Nanobody design against a cyanobacterial toxin-antitoxin protein

The target was a protein from Cyanophyceae, or possibly one domain of it, annotated as the cytotoxic translational repressor of a toxin-antitoxin stability system. The site lay mainly across its strands, a neighboring loop and its C-terminal tail.

Target sequence: MSLEVRYARSFLIDLKNLEPSAYERVYDFIFTEFTDKWQMRSLPELRRLDNDGIFHRFTLDNYLIGIEIRGEIIKFLRVIPMPDV

Starting nanobody (VHH): QVQLVETGGGLVQPGGSLRLSCTASGFTFDNTEDNWVRQAPGKGLEWLSGILVKSGSTSYADSVKGRFTISRDNAKNTLYLQMNSLQPDDTAVYFCARLDIEIFTSSSPDGLYWGQGTQVTVSS

The predicted pose of the binder on its target:
């Protein structure tokens, strides 16, 4: 069984607020690259954020992406740009 | 209000050691991941290590595992990175970053905080 993918309103708002090139990169990963595989191990630099294993984050280029995993459901929560330093 | 300040950078010879510190002030949240990240000249950001403040659970990038150790002194609200066996390709600006895990359950723009960075140079 593959994961069921969902998107929080906050994620969609974050995505809309990205600069155009960043929007294209994140959109392509989430809605094209990731959905073709739908596997946890395809998420780059995935890290667990809580003891219950519900909240995770991964990194795509300069973007921090937060997710919630509950059973077979993965929910994209936020996309946060990291500073260009 | 909130602030992260890195100290401890400098010039060190290959094979040497250095300990970085990051002092946090003004934070009211305790459910955080505290992180070290670096940027080498002409490169992007590289995550190195993180510690969950609540549980003490640590993690490391493969490139630094075994050489770097993350820790906290909770009484001083200070994050540390002990760096051993330093090599020239560890040369970078090192940043501490605090991620408020509750950012993922809200629409607030606040929740990822960065210091100004400290330069580490590994050269003979």
């Amino acid at each position: 069984m593959s994961l069921e993918v969902r998107y929080a309103r906050s994620f969609l708002i974050d995505l809309k607020n990205l600069e155009p090139s960043a929007y294209e990169r994140v959109y392509d990963f989430i809605f094209t690259e990731f959905t073709d595989k739908w596997q946890m191990r395809s998420l780059p630099e995935l890290r667990r954020l809580d003891n219950d294993g519900i909240f995770h984050r991964f990194t795509l280029d300069n973007y921090l992406i937060g997710i919630e995993i509950r059973g077979e459901i993965i929910k994209f929560l936020r996309v946060i740009p990291m500073p260009d330093v | 209000q909130v602030q992260l300040v890195e100290t401890g950078g400098g010039l060190v010879q290959p094979g040497g050691s250095l300990r970085l510190s990051c002092t946090a002030s003004g934070f009211t949240f305790d459910n955080t991941e505290d992180n070290w990240v670096r940027q080498a000249p002409g490169k992007g950001l590289e995550w190195l290590s993180g510690i969950l403040v609540k549980s003490g659970s640590t993690s490391y990038a493969d490139s630094v595992k075994g050489r770097f150790t993350i820790s906290r002194d909770n009484a001083k609200n200070t994050l540390y990175l002990q760096m051993n066996s330093l090599q020239p390709d560890d040369t970078a600006v090192y940043f501490c970053a605090r991620l408020d895990i509750e950012i993922f359950t809200s629409s607030s723009p606040d929740g990822l905080y960065w210091g100004q960075g400290t330069q580490v140079t590994v050269s003979s």

Every structure and outcome here came from a computed picture of the interface, and none was measured at the bench. Numbering runs sequentially along each chain, without an antibody scheme, and all changes were made in the binder.

The first mutant was S55D+S107P. Ser55 in CDR2 had grazed target Asn51, and Ser107 in CDR3 had grazed target Arg78. The prediction was essentially unchanged, so the starting design stayed. Asp55 formed a salt bridge with target Arg48 and rested against Asn51, Pro107 had no steady partner, and binder Phe104 reached target Ile80. The contacts did not explain why these additions brought no benefit.

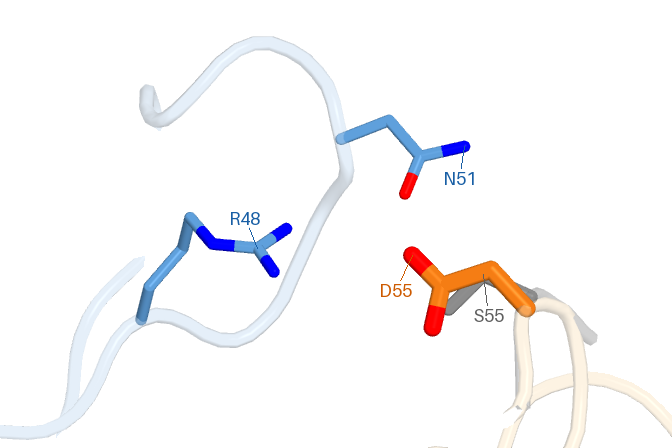
S55D beside target Arg48 and Asn51, with the old side chain gray, the new one orange and target residues blue. Dashes in these pictures mark polar contacts in a single prediction; the text goes by what most predictions agree on, which may be fewer bonds.

S57G+S106R changed CDR2's Ser57, which had no steady target contact, and CDR3's Ser106, which made a backbone hydrogen bond to target Arg78. The result was a predicted loss. No reliable pose emerged, leaving the cause unclear, although glycine may have loosened CDR2.

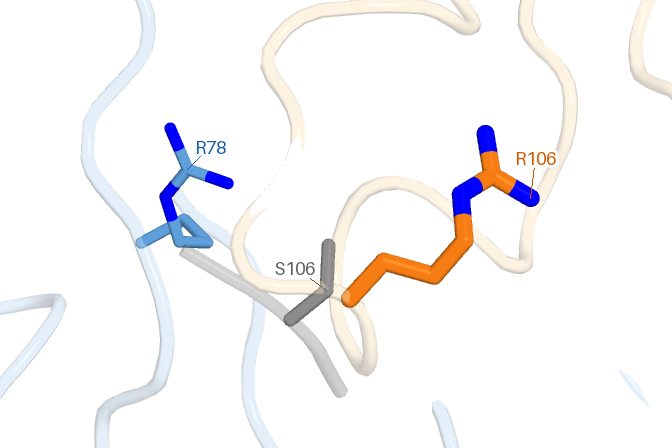
S106R with target Arg78.

S55D+S106R again replaced the serines next to target Asn51 and Arg78. It came out level with the starting design and was not kept. Asp55 lay against target Asn51 and hydrogen-bonded to it, while Arg106 preserved the backbone bond. Such a bond can survive a side-chain swap, which may be why arginine was tolerated here.

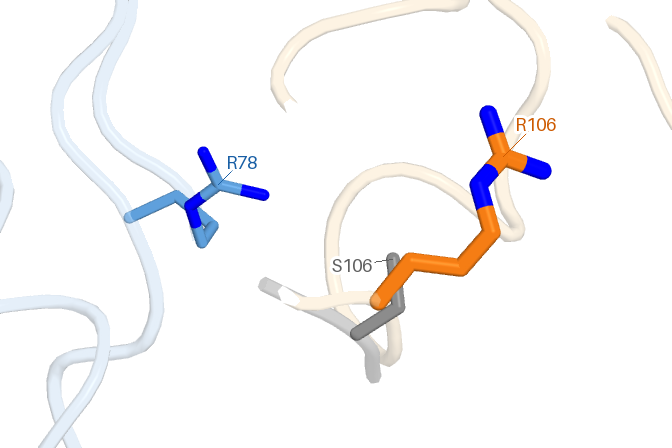
S106R, from the mutant also carrying S55D, with target Arg78.

In S55T+L99A, the old Ser55 had brushed target Asn51, and CDR3's Leu99 had sat against target Leu49 and Leu64. A large predicted loss followed, and the binder could not be placed with confidence. Alanine was probably too short to cover the two hydrophobic target leucines, though its effect was not isolated.

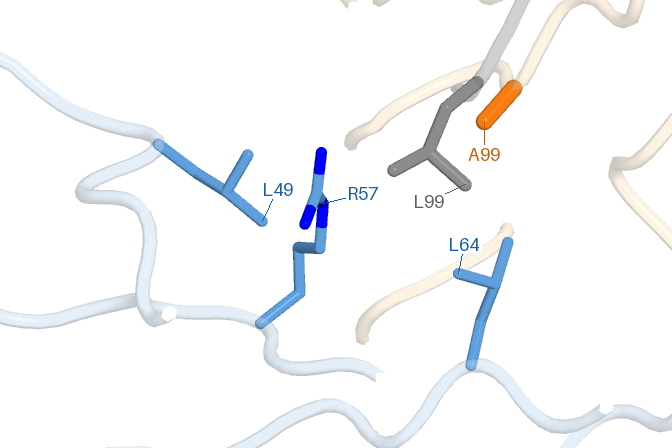
L99A with target Leu49, Arg57 and Leu64.

S55T+S59K+L99A repeated those changes and also replaced CDR2's Ser59, a hydrogen-bond partner of target Arg47. This too gave a large predicted loss, with no dependable pose. Lysine might have been repelled by the arginine, but the other two changes had already been costly without it.

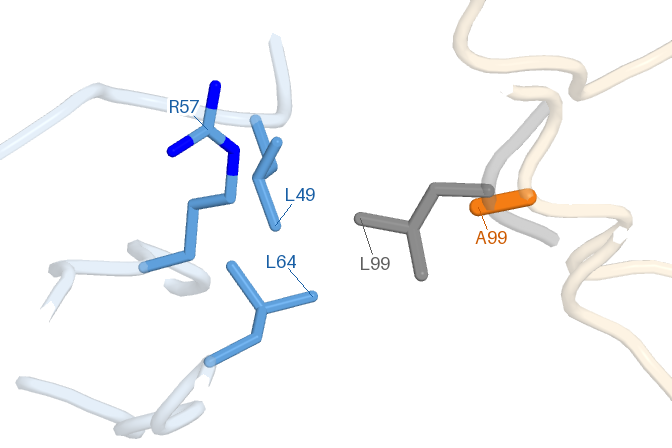
L99A overlaid on the earlier design's pose, with target Leu49, Arg57 and Leu64.

Next came F104P+L112N, both in CDR3. Phe104 had nestled among target Leu49, Arg57, Leu64, Gly66, Leu77 and Arg78, while Leu112 had lightly touched target Leu64, Ile80 and Met82. The predicted loss was large, and the complex was left unresolved. Proline likely filled less space and constrained the backbone, while asparagine put a polar group beside a greasy patch.

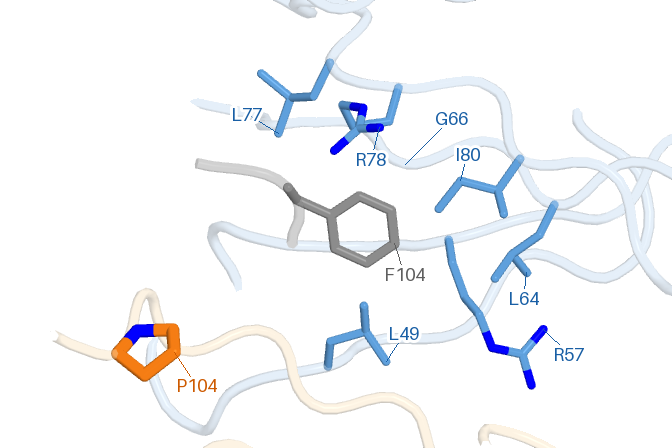
F104P overlaid on the earlier design's pose, with target Leu49, Arg57, Leu64, Gly66, Leu77, Arg78 and Ile80.

I101V+S108W altered CDR3's Ile101, which had leaned on target Leu49, and Ser108, which had a backbone hydrogen bond to target Arg78. The pair produced a predicted loss. With no trustworthy pose to inspect, reduced cover from the smaller valine and crowding by tryptophan both remained plausible causes.

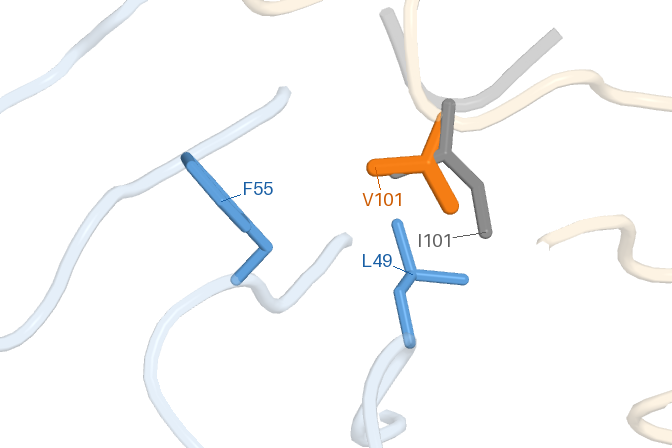
I101V with target Leu49 and Phe55.

I101W+F104N+S108M changed the same two residues along with Phe104, the ring lying against the target's strands. It brought a large predicted loss and no settled pose. Polar asparagine seemed a poor match for that largely hydrophobic surface, but the bulkier residues at 101 and 108 could also have contributed.

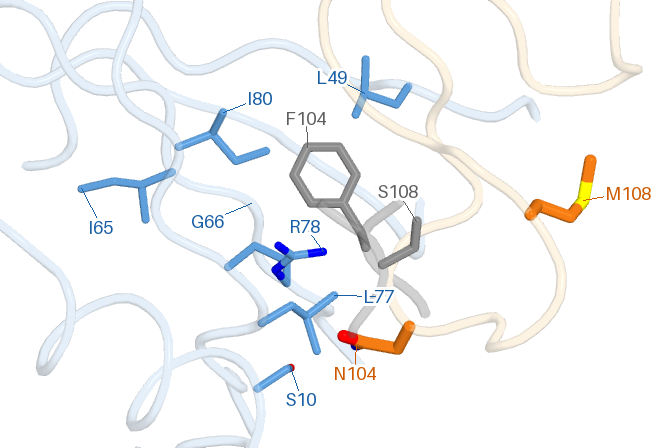
F104N and S108M overlaid on the earlier design's pose, with target Ser10, Leu49, Ile65, Gly66, Leu77, Arg78 and Ile80.

E33S+L52N involved CDR1 and CDR2. Glu33 had formed salt bridges with target Arg47 and Arg57, and both it and binder Leu52 had touched target Leu49. The outcome was a large predicted loss. The binder's placement became uncertain, perhaps because it had given up charge pairing and hydrophobic cover at once.

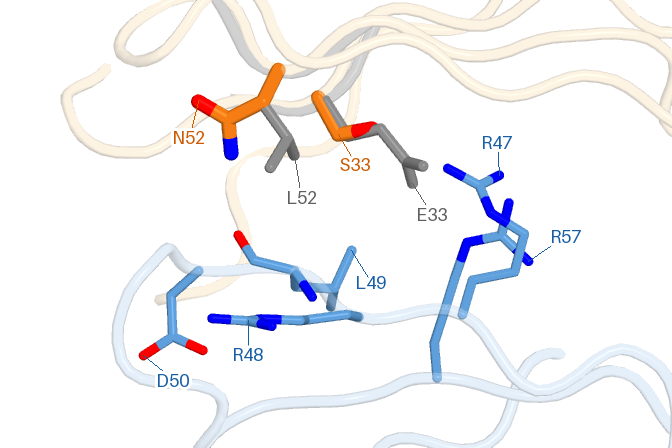
E33S+L52N overlaid on the earlier design's pose, with target Arg47, Arg48, Leu49, Asp50 and Arg57.

I103A+F104L was also made from the starting design. In CDR3, Ile103 had touched target Ile80 and made a backbone hydrogen bond to Arg78, beside the broad strand contact of binder Phe104. A predicted gain made this the best design so far. Ala103 kept the backbone bond, and Leu104 settled against target Gly66 and Arg78. The reduced contacts did not explain the gain, though smaller nonpolar side chains may have let the loop sit more comfortably.

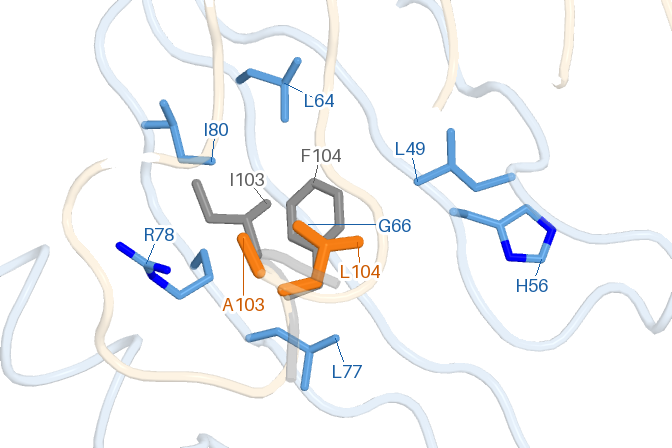
I103A+F104L with target Leu49, His56, Leu64, Gly66, Leu77, Arg78 and Ile80.

S55D+D100P+S107P was built on that design. Ser55 had skimmed target Asn51, Ser107 had skimmed target Ser10 and Arg78, and CDR3's Asp100 had no lasting target contact. All three changes were kept after a predicted gain. Asp55 lay against target Asn51 and formed a salt bridge with Arg48, which binder Leu52 and Ser57 now also reached. Target Leu49 traded binder Leu99 for Leu104, while Leu104 drew away from target Arg78 and binder Leu112 from target Ile80. The prolines added no contacts and may have stiffened CDR3. Since S55D+S107P had been neutral earlier, the difference presumably involved Pro100, the changes at 103 and 104, or both.

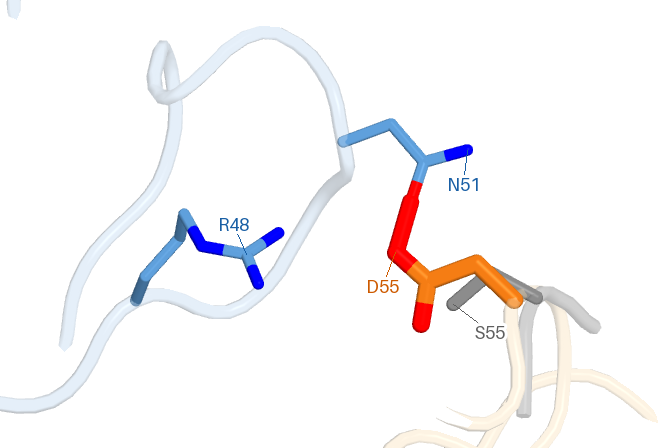
S55D with target Arg48 and Asn51.

S57G+S106R was then tried in this background, where Ser57 hydrogen-bonded to target Arg48 and Ser106 held its backbone bond to target Arg78. This time the pair gave a predicted gain and was carried forward. Gly57 only grazed target Arg48, and Arg106 kept the bond to Arg78, although binder Ser108 lost its own. Framework Trp114 gained a hydrogen bond to the backbone of target Pro83. The intervening changes had perhaps seated the loops differently, so that a once costly pair now fitted.

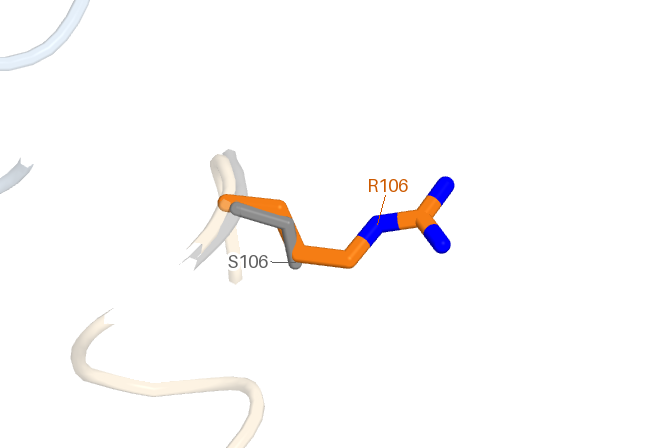
S106R, with no target residue near enough to draw.

In E33Y+I101M+S108E, the old Glu33 had paired with target Arg57, it and Ile101 had touched target Leu49, and Ser108 had brushed target Arg78. The mutant was dropped after a large predicted loss. There was no convincing pose. As with E33S, removing the salt bridge was a likely cause, but neither mutant changed position 33 alone.

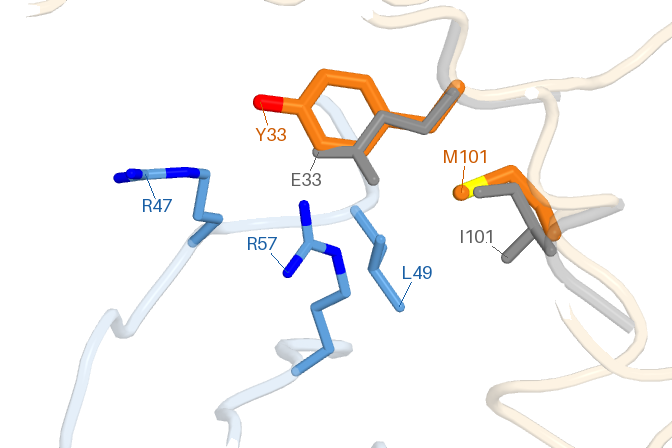
E33Y and I101M overlaid on the earlier design's pose, with target Arg47, Leu49 and Arg57.

F29S+T58I replaced Phe29 in CDR1 and Thr58 in CDR2, neither in steady contact with the target. The pair yielded a predicted gain and joined the best design so far. The new residues also stayed off the target, but framework Leu45 met target Val85, and binder Asp55 added a backbone hydrogen bond to target Asn51. The effect was probably indirect, perhaps through loop shape.

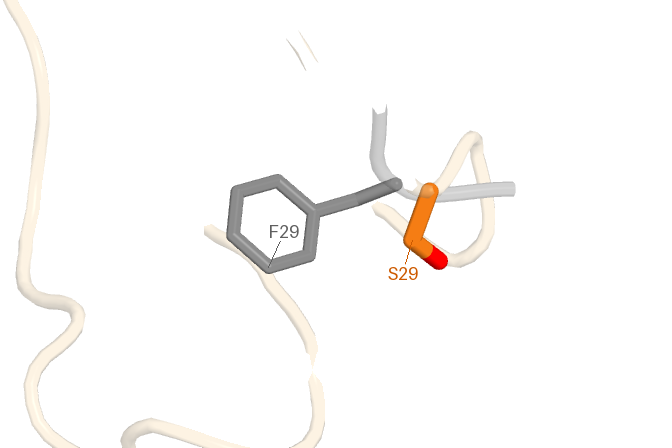
F29S, with no target residue near enough to draw.

L104F+R106S restored two starting residues. By now Leu104 lay against target Leu49, Arg57, Leu64, Gly66 and Ile80, and Arg106 had its backbone bond to target Arg78. The reversion caused a large predicted loss. Phe104 touched target Leu49, Gly66, Leu77, Arg78 and Ile80, but Ser106 made no steady contact. Binder Leu52 parted from target Asp50, binder Thr105 from target Leu77, and binder Asp55 lost its backbone bond to target Asn51, although framework Gln39 reached target Val85. The larger ring may have displaced the remodelled loop, but the two changes were not separated.

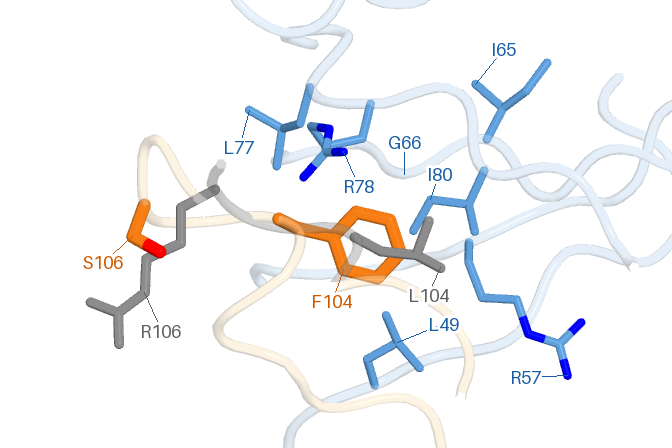
L104F+R106S with target Leu49, Arg57, Ile65, Gly66, Leu77, Arg78 and Ile80.

R106K+G111D changed Arg106, with its backbone bond to target Arg78, and CDR3's Gly111, which just reached target Ile80. Here the predicted loss was large. Lys106 kept the bond and Asp111 found no steady partner, while binder Leu112 left target Leu64 and binder Trp114 lost its hydrogen bond to target Pro83. Because lysine preserved the charge and the bond, losing a flexible glycine seemed the likelier cause.

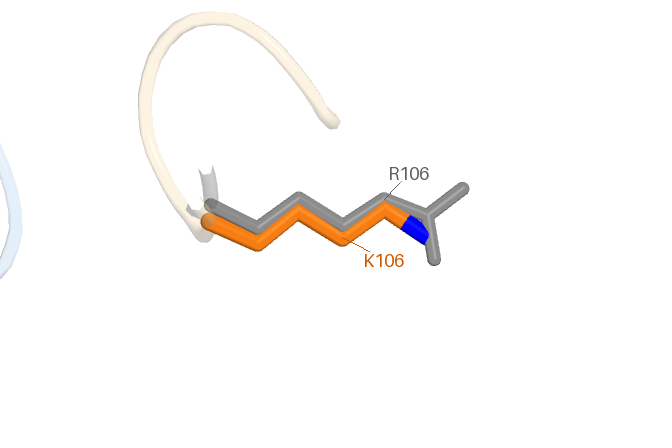
R106K, with no target residue near enough to draw.

The best design overall was F29S+S55D+S57G+T58I+D100P+I103A+F104L+S106R+S107P, a large predicted gain over the start, with a confidently modelled interface.

Final sequence: QVQLVETGGGLVQPGGSLRLSCTASGFTSDNTEDNWVRQAPGKGLEWLSGILVKDGGISYADSVKGRFTISRDNAKNTLYLQMNSLQPDDTAVYFCARLPIEALTRPSPDGLYWGQGTQVTVSS

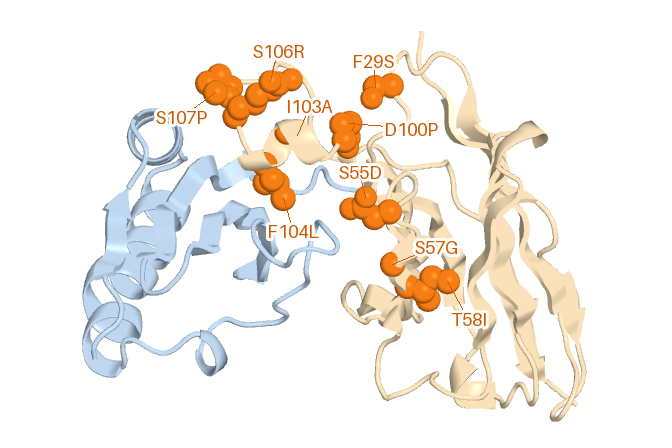
The whole final complex, with the target pale blue, the binder pale orange and side chains that differ from the start as orange spheres.

Against this target, the predictions favored a CDR3 that laid nonpolar side chains on the strands and adjoining loops: Ile101 on target Leu49, Leu104 amid target Leu49, Leu64, Gly66 and Ile80, and Leu112 on target Leu64 and Met82. Binder Thr105 covered target Phe55 and Leu77, while Ala103 and Arg106 held target Arg78 through backbone hydrogen bonds. Around this core, the favored binder had acidic Glu33 facing target Arg57, hydrophobic Leu52 on target Leu49, and Asp55 hydrogen-bonding to target Asn51. Its framework supplied Trp47 against target Arg47, and hydrophobic Leu45, Phe95 and Trp114 against the target's tail.

The predictions disfavored mutants that removed the acid at binder position 33, shortened Leu99, put asparagine at 52, 104 or 112 or proline at 104, or replaced Ile101, Ser108 or Gly111, though each of these came with other changes. They favored the combination that included prolines at 100 and 107, and their verdict on a given pair of changes could reverse once the surrounding loops had changed.